An aspartate on the transcriptional repressor GlcR from Aerococcus marks the site studied here, where a lysine and an arginine from a nanobody reach in to meet its negative charge. All structures and outcomes below come from computation, and none has been checked by experiment.

Target sequence: MYQEERLSIIMKELKDKGRLTAKEMTAALEVSRDTVRRDFNLLEDQGVAHRTHGGLILPKQMPVIAPYQRRSKQSTQAKRAIAQGAKKFLQKGGFYFFDVSTVVSQLAQISEGSMTVYSHSLDNALIFSDKEGVDFNLLGGKYYSKNRFFSNLDTLKQLDQLYFDVAFIGAAGLKSGKISYDDQADCQVKEVVINNSHTIVLLAEAEKFQQSGHYQAGNLEEIDYLITTQAPEAIKKIDGLEVIETDRKEEDHDASSD

Starting nanobody: EVQLVESGGGVVQPGGSLRLSCAASGFTFIPPQMYWYRQAAGIERELIASILDPGFTVYVDSVKGRFTISRDNSENTMYLQMNSLRAEDTGLYYCTAKERYYIGGYSYSNLYWGQGTLVTVSS

Predicted complex (target, then binder):
Amino acid sequence: MYQEERLSIIMKELKDKGRLTAKEMTAALEVSRDTVRRDFNLLEDQGVAHRTHGGLILPKQMPVIAPYQRRSKQSTQAKRAIAQGAKKFLQKGGFYFFDVSTVVSQLAQISEGSMTVYSHSLDNALIFSDKEGVDFNLLGGKYYSKNRFFSNLDTLKQLDQLYFDVAFIGAAGLKSGKISYDDQADCQVKEVVINNSHTIVLLAEAEKFQQSGHYQAGNLEEIDYLITTQAPEAIKKIDGLEVIETDRKEEDHDASSD
Amino acid sequence: EVQLVESGGGVVQPGGSLRLSCAASGFTFIPPQMYWYRQAAGIERELIASILDPGFTVYVDSVKGRFTISRDNSENTMYLQMNSLRAEDTGLYYCTAKERYYIGGYSYSNLYWGQGTLVTVSS
Repeated sequence: MYQEERLSIIMKELKDKGRLTAKEMTAALEVSRDTVRRDFNLLEDQGVAHRTHGGLILPKQMPVIAPYQRRSKQSTQAKRAIAQGAKKFLQKGGFYFFDVSTVVSQLAQISEGSMTVYSHSLDNALIFSDKEGVDFNLLGGKYYSKNRFFSNLDTLKQLDQLYFDVAFIGAAGLKSGKISYDDQADCQVKEVVINNSHTIVLLAEAEKFQQSGHYQAGNLEEIDYLITTQAPEAIKKIDGLEVIETDRKEEDHDASSD
Repeated sequence: EVQLVESGGGVVQPGGSLRLSCAASGFTFIPPQMYWYRQAAGIERELIASILDPGFTVYVDSVKGRFTISRDNSENTMYLQMNSLRAEDTGLYYCTAKERYYIGGYSYSNLYWGQGTLVTVSS
């Protein structure tokens, strides 16, 4: 196997997993440890990866909004607290939108009772497929694997004909009170949902106030409820926005070590 | 024309009770979300309670367990029952309603404010 072929395989696995060990790549490529070590050094020298003790990671450059699956494993205690705070918006017989958001998916996990749910999220579809009493409707279309959602023009047309009792949305960023996302197709879904909902509940971890996506769907003044662990004082002073700050009772090692 | 009219303010001793009312008129549709704000002298107004339809209420910690927000949609009236009143509850109490509407493909919301009703808690 040529070095160029090995480097391509290493980078594909690194982009998929976020980090690698020399041991696993030695086994996968069936080459010597010294061969893998040289390949890792070359990738670091090219600036496309960083060496760790015994491995390789993607370089940390600018604040990049992580893919959905990585985000789903981060800050799980905060996400559970925020989701628990949102559970009270669920009433028997309600008509809801559930966003593709790792925090909104925690709400989906803990939800109970009879309701109608629309979502463009692969993960919400899996969660609700196991729930009796839920009339779940998957909004289909083209699949976007980074953030694990579906959308197309037919999705947007279908959404425009619906009116939700409550929309549960996330955000990629909330810097300066601007609601932003890192996928334009996903941002377009939120633009329609914000227009077509009686009540809008935004669920976000505290770090979102320091982040910004490339596509703006609106401002926090357009939202009815913001559920977070900690919000800036300027956000708490927005008239017509109810800020619900949930307590994070402990940070434990199952969120950090896994 | 949209109007919010508060009533029920007055002077009461510590530990006493008052019930505030907010009559809403002029809305095309009954507002889904209504609020009580409080402003003490020299302090910025604060949100103290909100209600989304009859089934969902939120309170700030300082009034939780003492104040109860409710509404009667048939009369388009919101209430604030205030029990176990304290001196720090003194202030001007505002009723607020949020109306969401759609113009030219965009969603908008307006906040409508009442004139306020004064609550004084003093011995």

Numbering runs sequentially along each chain, not by an antibody scheme. Every mutation is made in the binder and judged against the baseline, the best design so far.

## Round 1: Y102W

Tyr102, in the binder's CDR3 loop, rests against target Asn195. How would Y102W change the interaction?

Result: It is predicted to strengthen it, and Y102W enters the baseline. Trp102 still packs against Asn195, hydrogen-bonds to its backbone and also reaches target Tyr163. The indole probably helps by combining a broad surface with an NH donor.

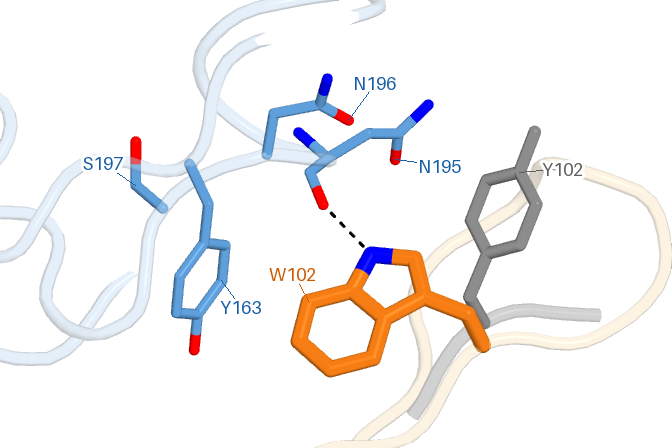
Y102W near target Tyr163 and Asn195, with the old side chain gray, the new one orange and target residues blue. Only one of the repeated predictions is pictured each time, with dashes for its possible hydrogen bonds; the description keeps to bonds found in a majority of the models.

## Round 2: D53E

Binder Asp53, in CDR2, has no lasting contact with the target. Is D53E likely to affect the interaction?

Result: Yes, it is expected to hurt, so Asp53 stays. Glu53 finds no steady partner either, and binder Ser107 loses a hydrogen bond to target Asn195. The local contacts do not explain this change in another loop.

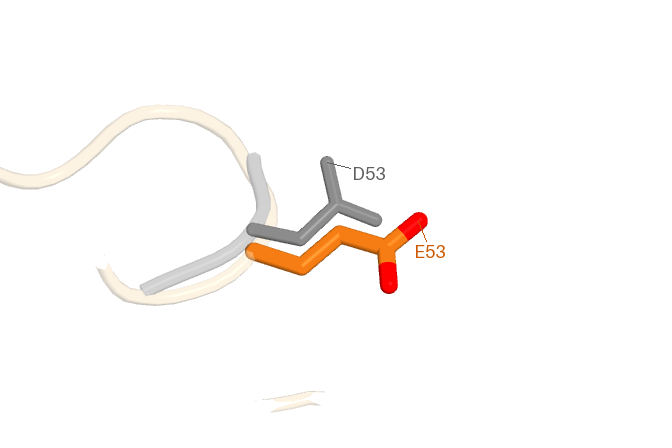
D53E, with no target residue near enough to draw.

## Round 3: F56Y

Binder Phe56, in CDR2, lies against target Lys88, Phe89 and Tyr225. Briefly: what does F56Y do to binding?

Result: It impairs predicted binding and is dropped. Tyr56 keeps only Phe89, binder Val58 leaves target Ile244, and binder Ser107 loses a hydrogen bond to target Asn195. The added hydroxyl may fit poorly on this largely nonpolar patch.

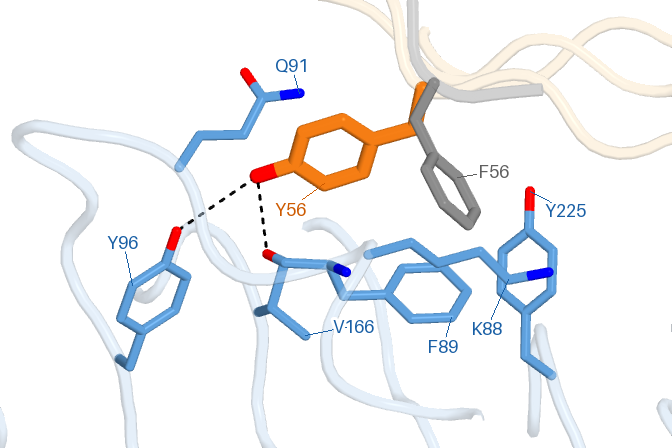
F56Y beside target Lys88, Phe89, Gln91 and Tyr225.

## Round 4: W102F

Binder Trp102 touches target Tyr163 and Asn195 and bonds to the latter's backbone. Does W102F help or hurt?

Result: It hurts in the model, so Trp102 stays. Phe102 contacts target Tyr163, Asn195 and Asn196, and binder Arg100 meets target His198. However, the bond to the Asn195 backbone disappears, as does a hydrogen bond from binder Ser107 to that residue. Packing apparently cannot replace the indole's donor.

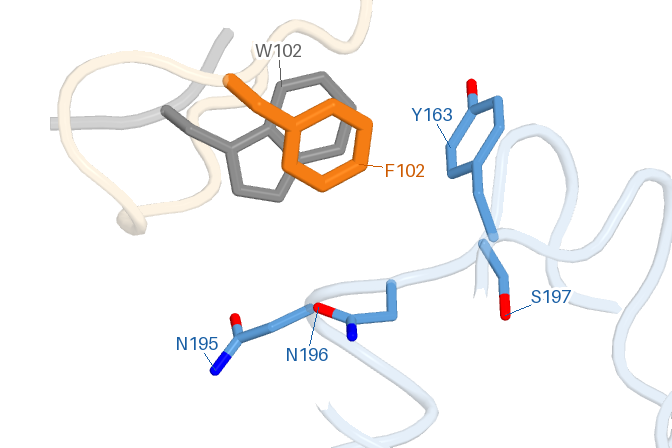
W102F beside target Tyr163, Asn195 and Asn196.

## Round 5: W102N

W102N puts a small amide where the indole spans target Tyr163 and Asn195. Compared with the baseline, how does this version bind?

Result: Predicted binding declines, and the baseline stands. Asn102 only grazes Asn195, to which binder Ser107 loses a hydrogen bond. A donor seems of little use without tryptophan's reach.

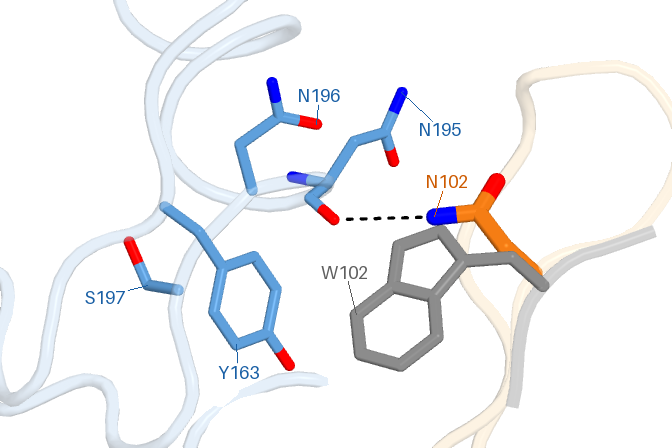
W102N beside target Tyr163 and Asn195.

## Round 6: W102L

Leucine offers an aliphatic surface in place of the ring touching target Tyr163 and Asn195. How would W102L change the interaction?

Result: It is expected to weaken it, so Trp102 remains. Leu102 hardly reaches Asn195, and the backbone of binder Ser107 loses its bond to that residue. Hydrophobicity alone appears insufficient.

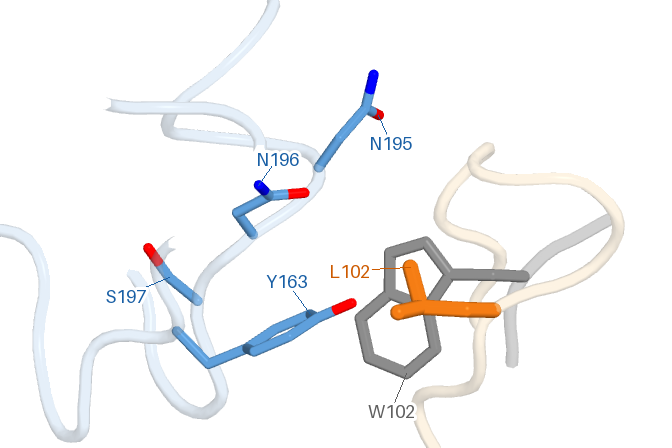
W102L beside target Tyr163 and Asn195.

## Round 7: Q33Y

Binder Gln33, in CDR1, hydrogen-bonds to target Thr199 and Asp224 and packs against the aspartate. Is Q33Y likely to affect the interaction?

Result: Yes, it is predicted to hurt badly and is discarded. The model cannot place this variant reliably, so its contacts are unknown. A bulky, rigid ring may crowd this part of the interface.

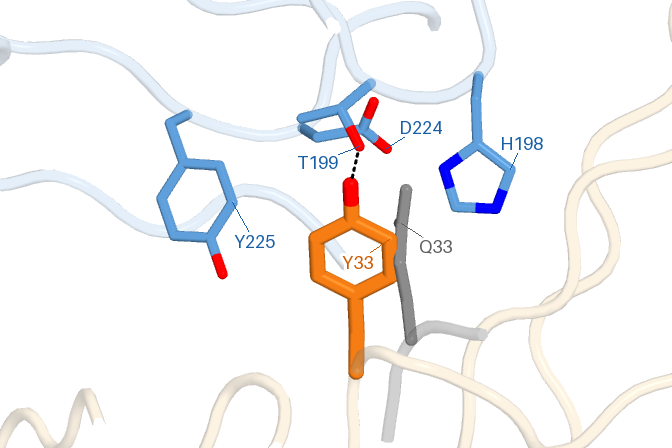
Q33Y with target His198, Thr199, Asp224 and Tyr225.

## Round 8: P54N

Binder Pro54, in CDR2, just brushes target Gln91. Briefly: what does P54N do to binding?

Result: It improves computed binding and joins the baseline. Asn54 also just brushes Gln91, but its neighbour Asp53 gains a hydrogen bond to target His198. Removing proline's constraint may let the loop settle differently. The gain comes although binder Gln33 and Phe56 stop packing against target Asp224 and Tyr225, respectively, and binder Lys98 loses its bond to the backbone of target Ile223.

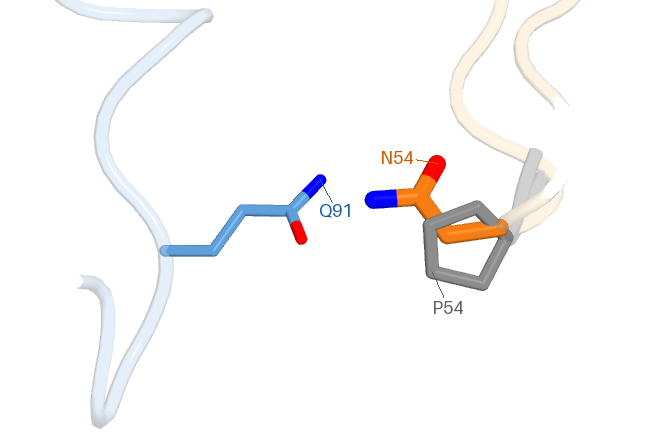
P54N near target Gln91, with the old binder laid onto the new pose.

## Round 9: S50I

Binder Ser50, in CDR2, hydrogen-bonds to target Tyr225 and Glu242. Does S50I help or hurt?

Result: It hurts predicted binding severely, so Ser50 stays. No dependable arrangement of the complex emerges. Isoleucine's side chain cannot form serine's hydrogen bonds, and its branched bulk probably fits poorly.

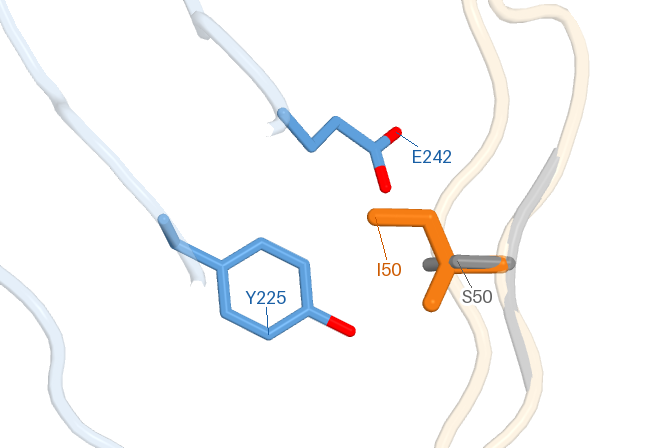
S50I near target Tyr225 and Glu242, with the variant laid onto the earlier design's pose.

## Round 10: Y106F

Binder Tyr106, in CDR3, makes only glancing contact with target Asn195. Compared with the baseline, how does the Y106F version bind?

Result: Modelled binding is on a par, and Tyr106 is kept. Phe106 touches Asn195 just as lightly, suggesting that the hydroxyl contributes little.

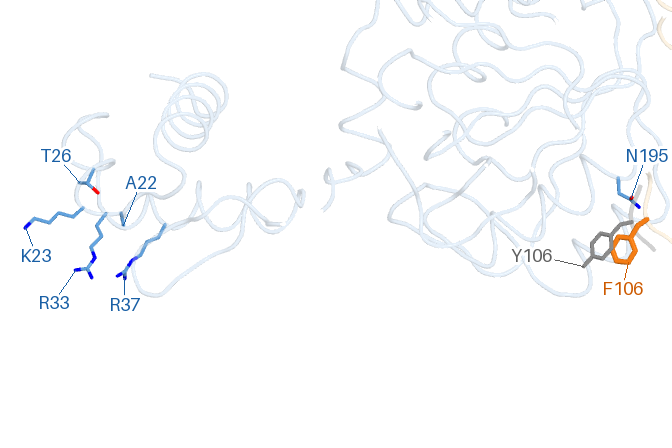
Y106F with target Lys23, Arg33, Arg37 and Asn195.

## Round 11: Y106I

Y106I removes the aromatic ring that skims target Asn195. How would it change the interaction?

Result: The prediction is essentially unchanged, and the baseline stands. Ile106 also skims Asn195, so the ring itself seems dispensable.

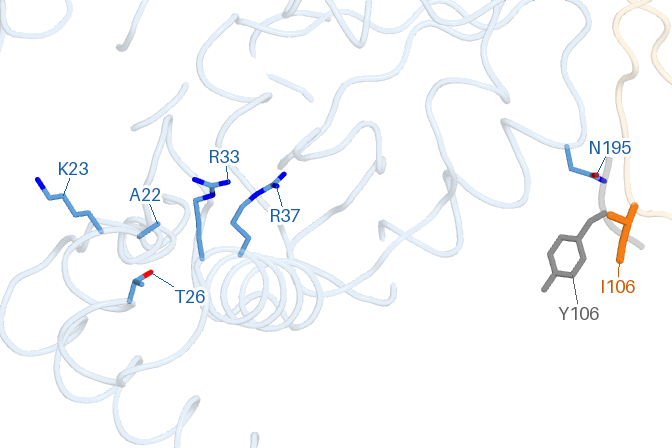
Y106I with target Lys23, Arg33, Arg37 and Asn195.

## Round 12: S50N

S50N replaces the hydroxyl bonded to target Tyr225 and Glu242 with a larger amide. Is it likely to affect the interaction?

Result: Yes, it is expected to hurt greatly, so Ser50 remains. Asn50 bonds to Tyr225 but not Glu242, and a hydrogen bond gained between binder Gln33 and target Asp224 does not compensate. Together with S50I, this suggests that both serine's small size and its hydroxyl matter.

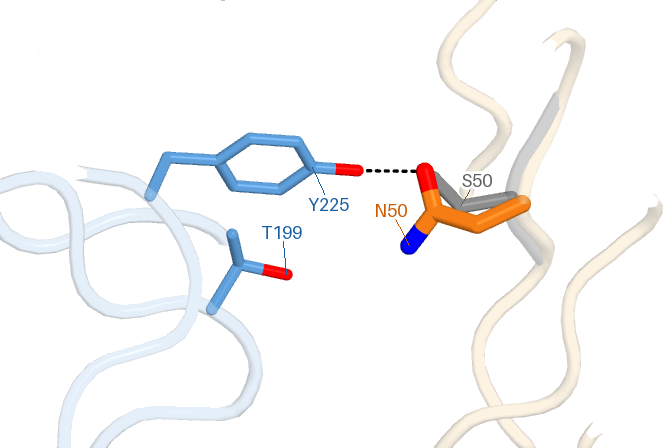
S50N near target Thr199 and Tyr225, with the old binder laid onto the new pose.

## Round 13: F56I

Binder Phe56 now rests on target Lys88 and Phe89. Briefly: what does F56I do to binding?

Result: It greatly improves predicted binding and is carried forward. Ile56 keeps those partners and adds target Gln91, while binder Leu52 gains contact with Phe89. Given tyrosine's poorer showing, a compact nonpolar side chain may nest here better than an aromatic ring.

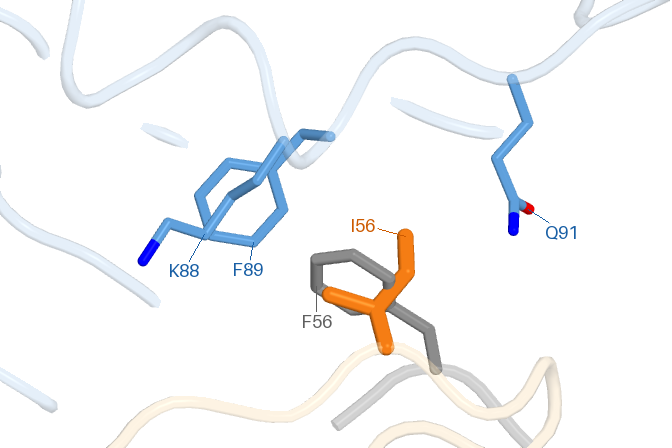
F56I beside target Lys88, Phe89 and Gln91.

## Round 14: S107T

Binder Ser107, in CDR3, sits against target Asn195 and hydrogen-bonds to it through backbone and side chain. Does S107T help or hurt?

Result: Neither, in the model, so Ser107 stays. Thr107 packs against Asn195 and bonds to its backbone. Binder Arg100 and Trp102 gain contact with target His198 and Asn196, respectively, while binder Gly105 loses its backbone bond to Asn195. The gains and losses plausibly cancel.

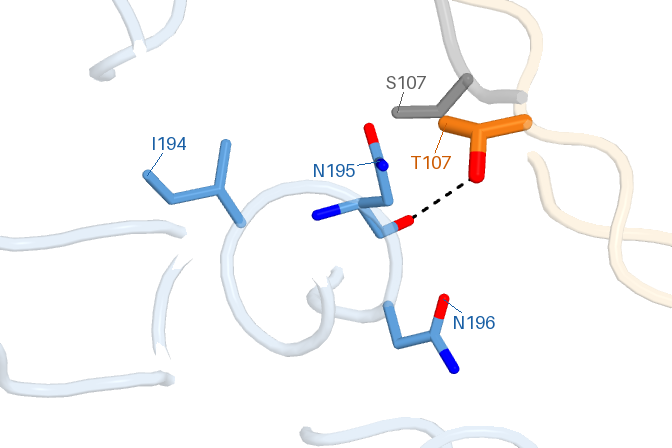
S107T beside target Ile194, Asn195 and Asn196.

## Round 15: R100S

Binder Arg100, in CDR3, forms a salt bridge with target Asp224. Compared with the baseline, how does the R100S version bind?

Result: Predicted binding declines sharply, and Arg100 is retained. Ser100 makes no lasting target contact, although binder Trp102 picks up target Asn196. Losing the long, positively charged partner for Asp224 is the likely cause.

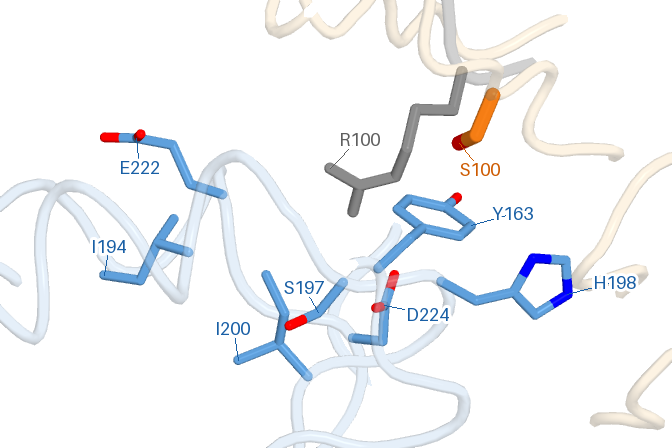
R100S with target His198, Glu222 and Asp224.

## Round 16: Q33I

Binder Gln33 now hydrogen-bonds to target Thr199 and leans on target Asp224. How would Q33I change the interaction?

Result: It is predicted to strengthen it, and Q33I is adopted. Ile33 gives up the hydrogen bond but packs against target Asp224 and Tyr225. Binder Leu52 and Lys98 lose packing with target Phe89 and Gly240, respectively. A moderately sized nonpolar group probably suits the Tyr225 ring, whereas tyrosine at binder position 33 may be too large.

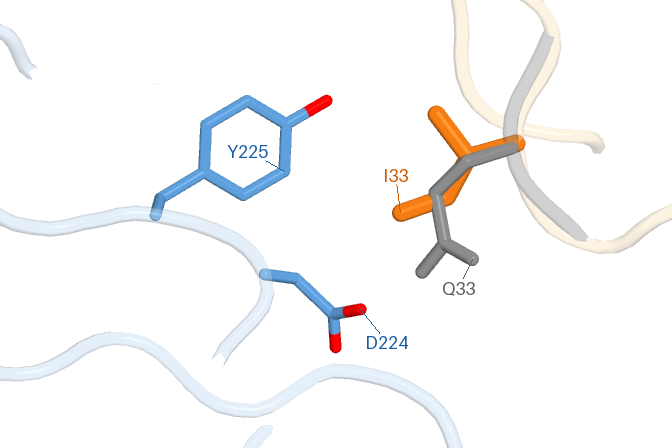
Q33I near target Asp224 and Tyr225, with the old binder laid onto the new pose.

## What the target wants

The best design overall carries Q33I/P54N/F56I/Y102W and is predicted to bind far better than the start, with a confidently modelled interface.

Final nanobody: EVQLVESGGGVVQPGGSLRLSCAASGFTFIPPIMYWYRQAAGIERELIASILDNGITVYVDSVKGRFTISRDNSENTMYLQMNSLRAEDTGLYYCTAKERYWIGGYSYSNLYWGQGTLVTVSS

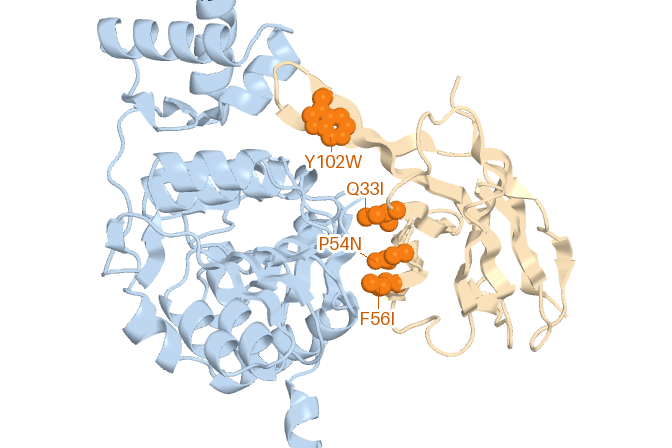
The final complex, with the target pale blue, the binder pale orange and the side chains of Q33I/P54N/F56I/Y102W as orange spheres.

The predictions favor positive charge facing target Asp224, supplied by binder Lys98 and Arg100, and a small hydroxyl at binder position 50 linking target Tyr225 and Glu242. They favor compact nonpolar isoleucines at binder positions 33 and 56, against target Tyr225 and Phe89, respectively. Tryptophan is preferred at binder position 102, although its earlier contacts are not among the steady ones in the final complex. In that complex, binder Asp53 and Asn54 hydrogen-bond to target His198 and Gln91, respectively.

Other contacts persist without being tested by mutation. Binder Tyr35 and Tyr37 bond to the backbone of target Gly240, while framework Glu44 and Arg45 form salt bridges with target Lys237 and Asp239.

On the binder, position 106 tolerates phenylalanine or isoleucine, and 107 tolerates threonine. The predictions argue against tyrosine at 33 or 56, larger side chains at 50, glutamate at 53, smaller replacements for Trp102, and trading Arg100 for a short, neutral residue.